The starting design is a nanobody modelled against a helical face of a hemerythrin family protein from Nitrospirota. Its CDR1 and CDR2 loops cover the middle of the site, with CDR3 at one edge and part of the framework at the other.

Target sequence: MPLISWNDTLSVHIWEFDEHHKKIINLLNGLYDAISAKKGSTIVEPVIVELIDYTRYHFAAEEKLMNKYSFPGVSGHEHEHKELIAKVVDFQEQFRAGKAKIDFSLLNFLKTWLTKHIMGTDKKYSSFLKEKGIR

Starting nanobody: EVQLVESGGGLVQAGGSLRLSCAASGRTDSTYYMGWFRQAPGKERTFVARISLIYGITYYADSVKGRFTISRDNAKNTVYLQMNSLKPEDTAIYYCAAKETYGGSENYDYWGQGTQVTVSS

The predicted pose of the binder on its target:
């Protein structure tokens, strides 16, 4: 059973961003599977690196579009992005130093953050851009 | 330790297509990303596209999104760049690159010799 299953309530009604969100979800589900199978760090850490890399890529795409159309909430949205990235980078540093574990506590944090961000924060730009006819 | 050989470059009219190939040999099992960069005359080398070798996740520069597609053939250790709707500003030497370490350096570890792509108007 995947950690997160895609469903249409997660859609932000922008095809590119829905595809990005699906790939992030797949990476999280892959991390869940690797932890559940008790895979070692040589399997698990590359998943985290990919998740960070792809999330940065996705955030850059969102921020570019929000700025292009002058979405009023862009500064608050970018702040949420920066906070997540800072937390994940800090976790990665602690993990490499042997001070943190990749476990279900991390997964629950990431699941909760992602679903709340998509369902709440991302939906704000979705409504704004829908009024402008952007899909 | 990893050798990269590009092919498929050439001269093409604006609006046309080309497919670049990058064949990898040597110790490829430690390689995390493979991708393409390009360098126009007198300019810095810039990112074009990359693909994760573990998960097949693709990344693109904004200037090529929707026009270029990166893909791989695991059986042949080959990465492809399908370039459609080519523009004169796509004219450059295209380099294949591979990144061996994950999470360490942002620089790519291995580079091919490059293949010239010229798009005429």
């Amino acid at each position: 059973m995947p950690l997160i299953s895609w469903n249409d309530t997660l859609s932000v009604h922008i095809w590119e961003f829905d595809e990005h969100h699906k790939k992030i979800i797949n990476l999280l589900n892959g991390l869940y599977d690797a932890i559940s199978a008790k895979k070692g760090s040589t399997i698990v850490e590359p998943v985290i690196v990919e998740l960070i890399d792809y999330t940065r890529y996705h955030f850059a795409a969102e921020e570019k579009l929000m700025n292009k159309y002058s979405f009023p909430g862009v500064s608050g949205h970018e702040h949420e992005h920066k906070e997540l990235i800072a937390k994940v980078v800090d976790f990665q540093e602690q993990f490499r130093a042997g001070k943190a574990k990749i476990d279900f506590s991390l997964l629950n944090f990431l699941k909760t953050w992602l679903t709340k961000h998509i369902m709440g924060t991302d939906k704000k730009y979705s409504s704004f851009l829908k009024e402008k006819g952007i899909r | 330790e990893v050798q990269l050989v590009e092919s498929g470059g050439g001269l093409v009219q604006a609006g046309g297509s080309l497919r670049l190939s990058c064949a990898a040999s040597g110790r490829t099992d430690s390689t995390y990303y493979m991708g393409w960069f390009r360098q126009a005359p007198g300019k810095e080398r810039t990112f074009v596209a990359r693909i994760s070798l573990i998960y097949g996740i693709t990344y693109y520069a904004d200037s090529v999104k929707g026009r270029f597609t990166i893909s791989r053939d695991n059986a042949k250790n080959t990465v492809y760049l399908q370039m459609n709707s080519l523009k004169p500003e796509d004219t450059a030497i295209y380099y294949c690159a591979a990144k061996e370490t994950y999470g360490g350096s942002e620089n790519y570890d291995y580079w091919g010799q490059g293949t010239q792509v010229t798009v005429s108007s």

Numbering runs sequentially along each chain, not by an antibody scheme. The nanobody's Tyr32, Tyr33, Ser52 and Tyr59 hydrogen bond to the target's acidic pair, Glu50 and Asp53. Framework residues Asp62 and Lys65 form salt bridges with the target's Lys64 and Glu16.

All structures and binding outcomes here are computed predictions, not measurements. Each variant is built on and compared with the baseline, the best design so far. Mutated residues always belong to the nanobody, and the partners they touch belong to the target.

Problem. Tyr33 bonds to Asp53, while Tyr59 bonds to Glu50 and lies against Asp53, Tyr54 and Tyr57. What follows from mutating tyrosine 33 to arginine and tyrosine 59 to arginine?

Solution. The variant ranks worse, with no reliable placement on the target. Arginine complements acids, but charge may not compensate for losing two rings.

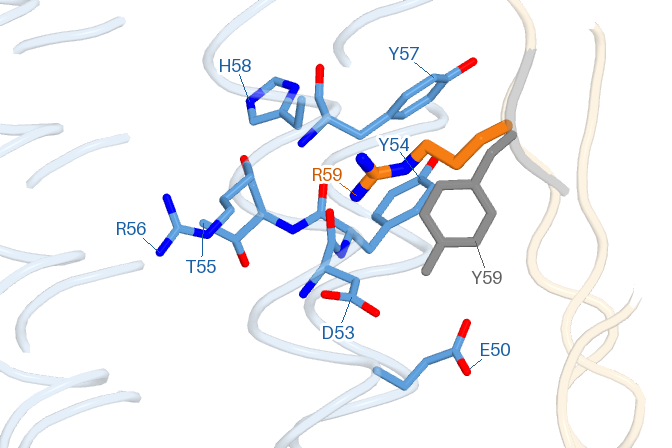
Tyrosine 59 to arginine, overlaid on the earlier pose near Glu50, Asp53 and Tyr57, with the old side chain gray, the new one orange and target residues blue. Each close-up shows one of several predicted models, with close polar atoms joined by dashes; a bond that most other predictions lack is treated as absent in the text.

Problem. Tyr102 in CDR3 rests on Glu45, Pro46 and Val49. How do tyrosine 59 to phenylalanine and tyrosine 102 to phenylalanine fare together?

Solution. Predicted affinity is lower, and the pose is uncertain. Only hydroxyls are removed, so the Tyr59 bond to Glu50 may matter, though either mutation could be responsible.

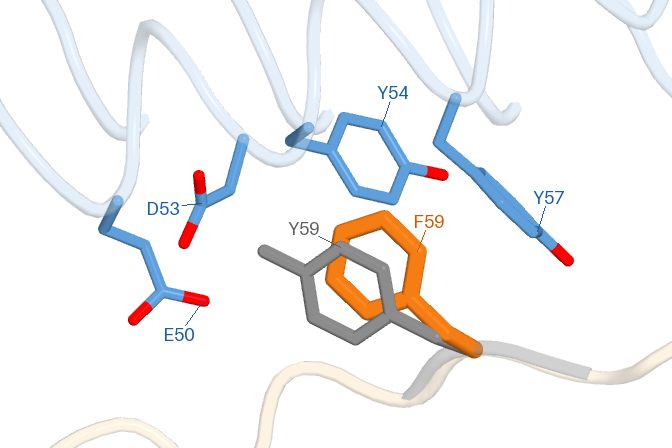
Tyrosine 59 to phenylalanine, overlaid on the earlier pose beside Glu50 and Tyr54.

Problem. Tyr32 covers Pro46 and Val49 and bonds to Glu50 and the target backbone. What about tyrosine 32 to lysine with tyrosine 59 to glycine?

Solution. The pair comes out behind in the prediction, without a settled pose. Glycine has no side chain, which probably leaves a gap over Tyr54 and Tyr57.

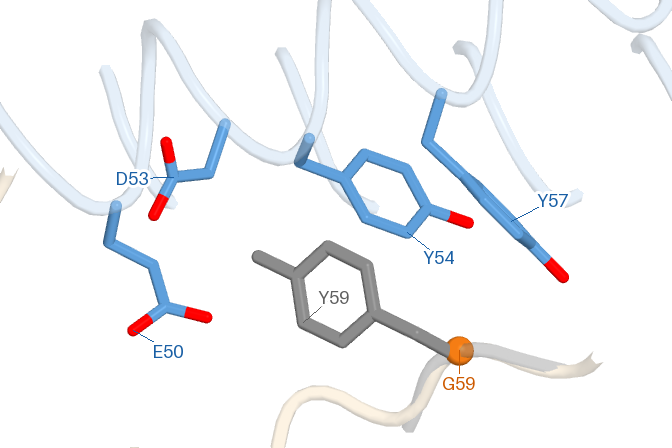
Tyrosine 59 to glycine, overlaid on the earlier pose near Tyr54 and Tyr57.

Problem. Ile54 only grazes Pro46, a residue Tyr102 leans on. What do isoleucine 54 to glycine and tyrosine 102 to isoleucine do?

Solution. Predicted affinity decreases, and no dependable arrangement emerges. A shorter side chain at 102 may cover Pro46 less well, while glycine may loosen CDR2.

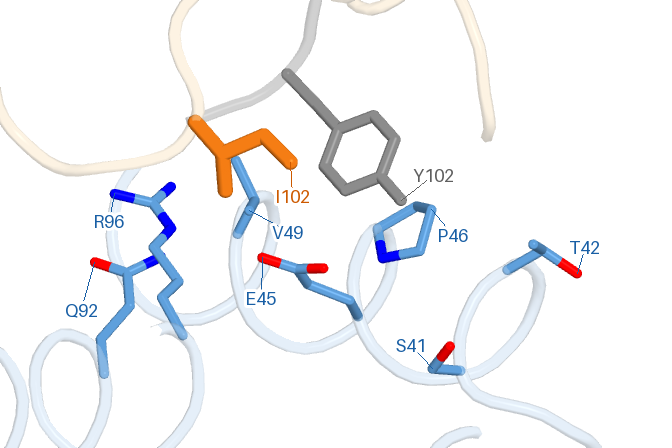
Tyrosine 102 to isoleucine near Glu45, Pro46 and Val49.

Problem. Tyr55 sits against Val47 and Glu50, near Tyr32's patch. Where do tyrosine 32 to leucine and tyrosine 55 to leucine leave the design?

Solution. It ranks worse, and its position is unresolved. Leucine is hydrophobic but offers neither a flat ring nor a side-chain hydrogen bond, and either loss could count.

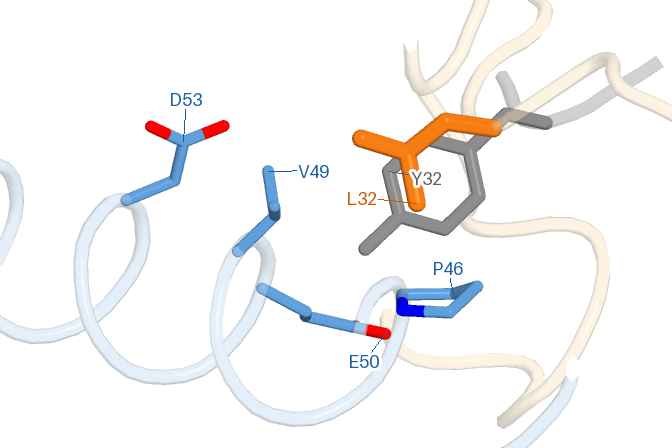
Tyrosine 32 to leucine beside Pro46, Val49 and Glu50.

Problem. Ser52 bonds to Glu50, and Gly103 brushes Val49 and Arg96. What is the effect of serine 52 to leucine with glycine 103 to asparagine?

Solution. Predicted affinity is far lower, with no trustworthy pose. Leucine cannot replace serine's bond and may crowd Glu50, while asparagine could restrict CDR3.

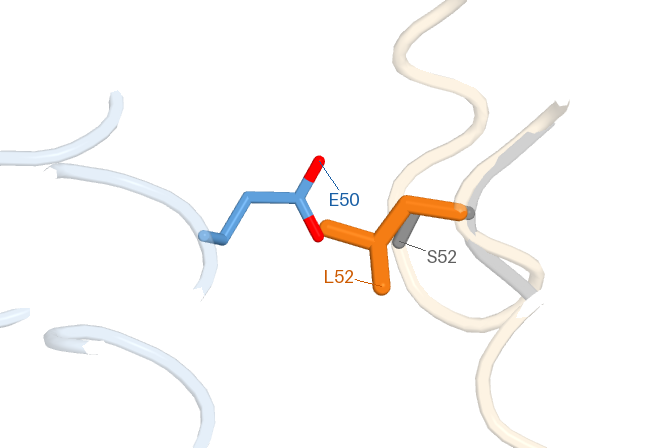
Serine 52 to leucine, overlaid on the earlier pose next to Glu50.

Problem. Both Tyr55 and Tyr59 touch Glu50. How does the target receive tyrosine 55 to lysine and tyrosine 59 to arginine?

Solution. The variant ranks far worse and cannot be placed reliably. Positive charges near an acid seem a poor substitute for rings that also cover Val47, Tyr54 and Tyr57.

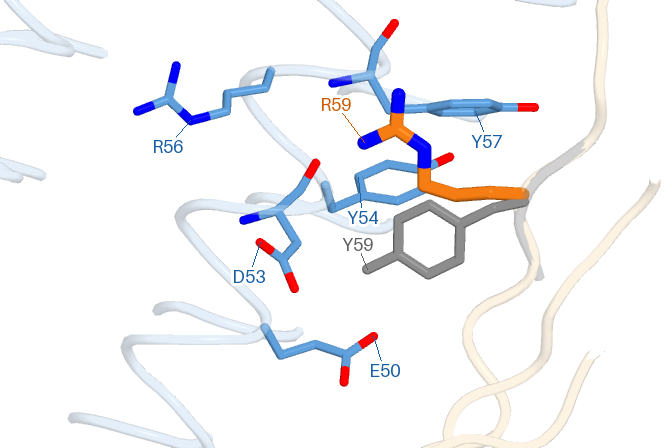
Tyrosine 59 to arginine, overlaid on the earlier pose near Glu50, Tyr54 and Tyr57.

Problem. What if those same residues flanking Glu50 change by tyrosine 55 to methionine and tyrosine 59 to tryptophan?

Solution. The design comes out behind in the prediction, its pose in doubt. Tryptophan keeps a ring but alters its size and bonding geometry, and flexible methionine may fit Val47 less snugly.

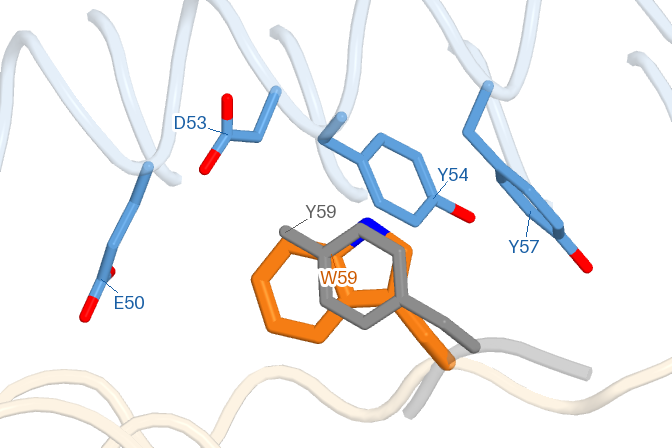
Tyrosine 59 to tryptophan beside Glu50, Asp53, Tyr54 and Tyr57.

Problem. Tyr32 bonds to Glu50, and Tyr55 contacts Val47 and Glu50. What comes of tyrosine 32 to arginine with tyrosine 55 to phenylalanine?

Solution. The modelled interface improves greatly, and this variant becomes the baseline. Arg32 forms salt bridges with Glu50 and Asp53, lies on Val49 and bonds to its backbone. Phe55 adds Leu27 and Pro46 to its partners, and the nanobody's Tyr33 now rests on Glu50. Charge plausibly suits the acids and a plain ring the nonpolar patch, though their shares cannot be separated.

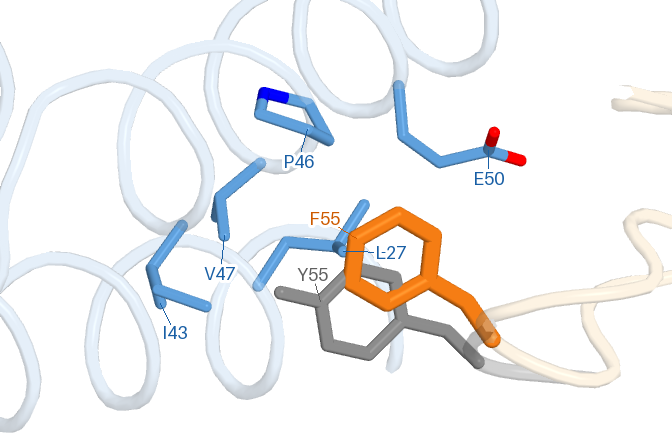
Tyrosine 55 to phenylalanine among Leu27, Pro46, Val47 and Glu50.

Problem. Ser52 bonds to Glu50, and Phe55 spans Leu27, Pro46, Val47 and Glu50. How do serine 52 to threonine and phenylalanine 55 to valine compare?

Solution. Predicted affinity decreases sharply, and the pose becomes unreliable. Valine is probably too short to span that patch, and threonine's extra methyl may disturb the bond to Glu50.

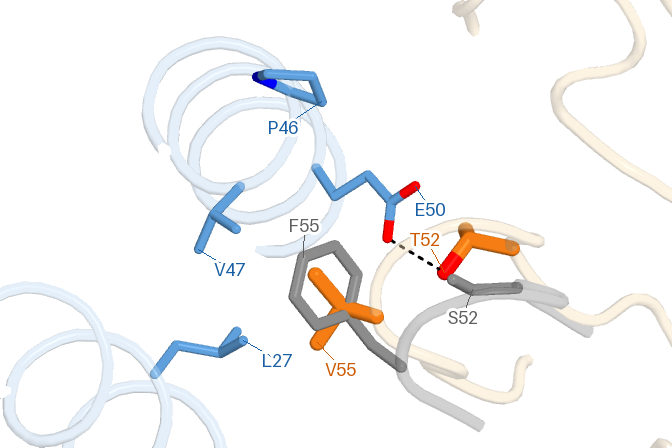
Serine 52 to threonine and phenylalanine 55 to valine near Leu27, Val47 and Glu50.

Problem. With Ser52 bonded to Glu50 and Tyr102 resting on Pro46, what do serine 52 to arginine and tyrosine 102 to isoleucine bring?

Solution. The variant falls far behind in the prediction, with no clear placement. Arginine may be too large for serine's space, and the lost ring at 102 may add to the cost.

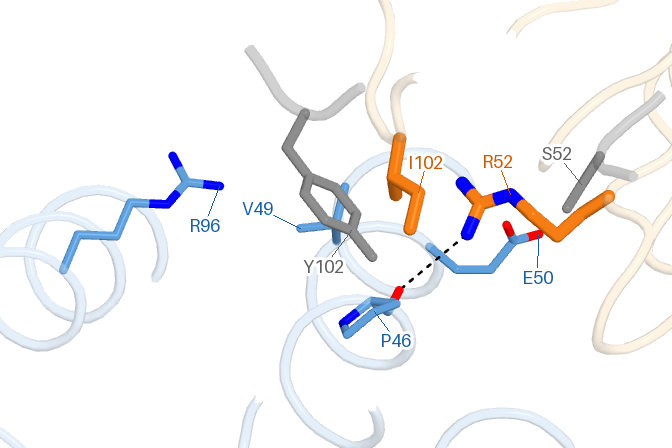
Serine 52 to arginine and tyrosine 102 to isoleucine near Pro46 and Glu50.

Problem. Ile54 now has no consistent partner, and Thr58 skims Tyr54 and Tyr57. What happens with isoleucine 54 to arginine and threonine 58 to asparagine?

Solution. Predicted affinity is higher, and both mutations enter the baseline. Arg54 bonds to the backbone of Ile43, while Asn58 lightly touches Lys23, Tyr54 and Tyr57. Arginine's reach may help at this edge, but it is not tested alone.

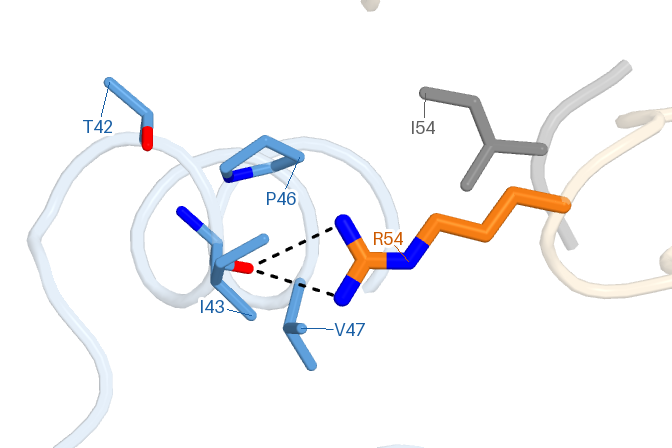
Isoleucine 54 to arginine near Thr42, Ile43 and Pro46.

Problem. Arg54 reaches Ile43, and Phe55 covers Leu27, Pro46, Val47 and Glu50. What results from arginine 54 to isoleucine and phenylalanine 55 to tyrosine?

Solution. The modelled interface deteriorates. Ile54 finds no regular partner, and Tyr55 keeps only Leu27 and Val47. The lost backbone bond and a hydroxyl in a nonpolar patch could each contribute.

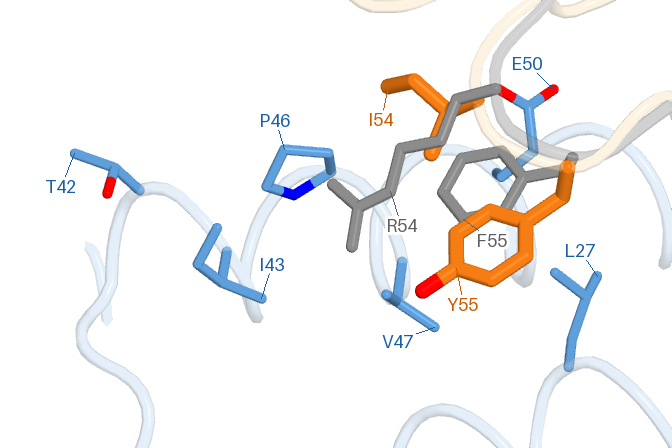
Arginine 54 to isoleucine and phenylalanine 55 to tyrosine near Leu27, Ile43 and Val47.

Problem. Tyr33 now bonds to Glu50 and lies against it, while Asn58 makes only glancing contacts. How do tyrosine 33 to leucine and asparagine 58 to leucine perform?

Solution. They rank far worse, leaving the pose undetermined. A likely cause is that leucine at 33 offers Glu50 no polar partner.

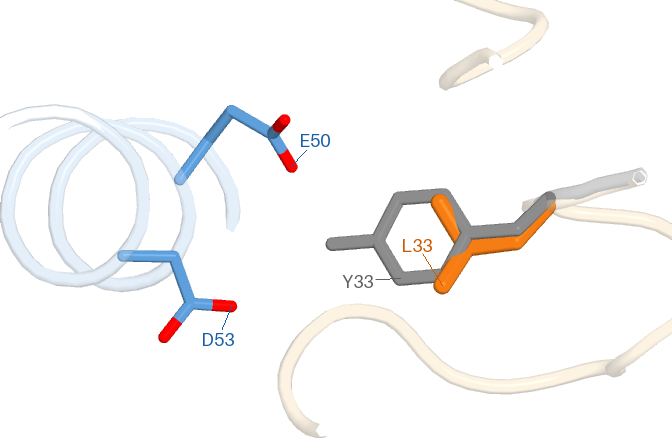
Tyrosine 33 to leucine, overlaid on the earlier pose near Glu50 and Asp53.

Problem. In CDR3, Thr101 has no lasting contact, and the backbone of Gly104 bonds to Asp53. What do threonine 101 to glycine and glycine 104 to threonine change?

Solution. Predicted affinity increases, making this the baseline. Gly101 has no steady partner, and Thr104 only brushes Arg96. Elsewhere in the nanobody, Tyr33 gains a bond to Asp53 and Ser52 one to Glu50, while Arg50 loses a salt bridge with Asp53. Arg54 trades its Ile43 bond for contact with Pro46. The mutated residues' own contacts do not explain the gain, which may come from a reshaped loop.

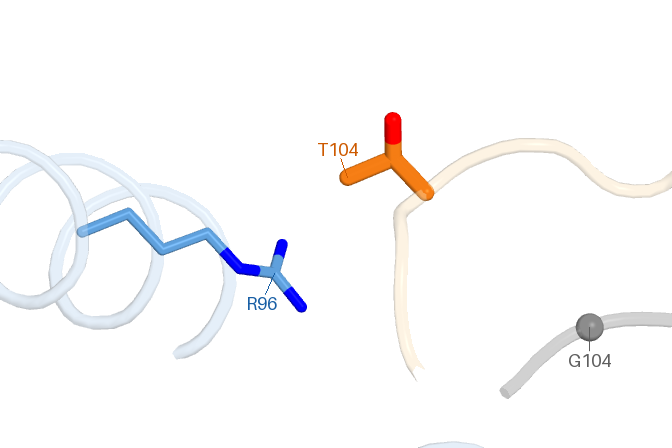
Glycine 104 to threonine near Arg96, with the old nanobody overlaid on the new pose.

Problem. Asn58 grazes Tyr54 and Tyr57, while Tyr102 covers Pro46 and Val49 and bonds through its backbone to Arg96. What about asparagine 58 to histidine with tyrosine 102 to phenylalanine?

Solution. The variant ranks worse. His58 remains marginal, and Phe102 keeps its packing but loses the Arg96 bond. Since that bond uses the nanobody's backbone, a small loop shift may be responsible.

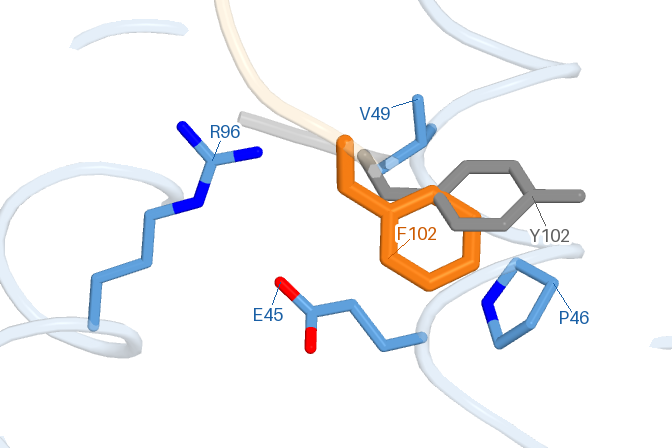
Tyrosine 102 to phenylalanine near Pro46, Val49 and Arg96.

Problem. Asn58 lightly touches Tyr54 and Tyr57, as Thr104 does Arg96. What is the result of asparagine 58 to tryptophan and threonine 104 to tryptophan?

Solution. The modelled interface deteriorates markedly. Trp104 presses against Val49, Ile52, Gln92 and Arg96, but Trp58 makes little contact, and the nanobody's Tyr102 loses its Arg96 bond. The added bulk may displace CDR3 despite the extra packing.

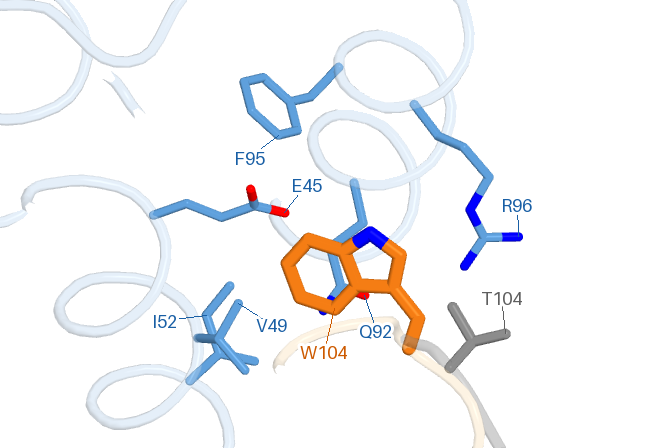
Threonine 104 to tryptophan near Val49, Ile52, Gln92 and Arg96.

The best design overall carries Arg32, Arg54, Phe55, Asn58, Gly101 and Thr104. It ranks far better than the start, and its interface is predicted with confidence.

Final nanobody: EVQLVESGGGLVQAGGSLRLSCAASGRTDSTRYMGWFRQAPGKERTFVARISLRFGINYYADSVKGRFTISRDNAKNTVYLQMNSLKPEDTAIYYCAAKEGYGTSENYDYWGQGTQVTVSS

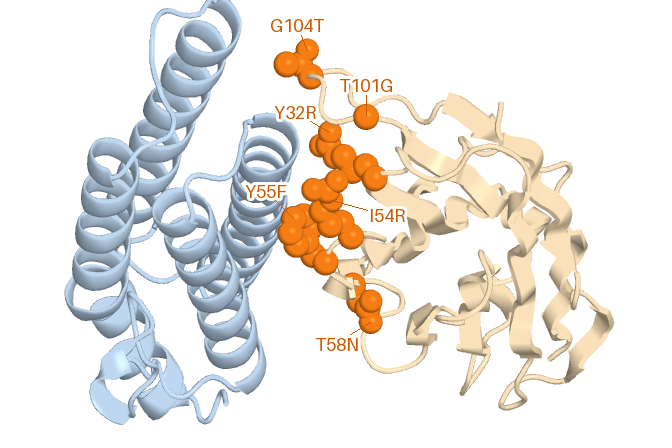
The final complex, with the target pale blue, the nanobody pale orange and side chains that differ from the start as orange spheres.

The predictions favor surrounding the target's Glu50 and Asp53 with polar partners: arginine at nanobody position 32, tyrosines at 33 and 59, and a small serine at 52. For the target's nonpolar Leu27, Pro46, Val47 and Val49, they favor phenylalanine at 55 and tyrosine at 102, with Arg54 at the edge. The nanobody's Ile57 and Tyr59 cover the target's Tyr54, and its framework Asp62 and Lys65 retain their salt bridges.

They disfavor replacing Tyr33, Tyr59 or Tyr102, enlarging Ser52, giving up the ring at 55, and placing tryptophans at 58 and 104. Because every variant pairs two mutations, these preferences are inferences from combinations.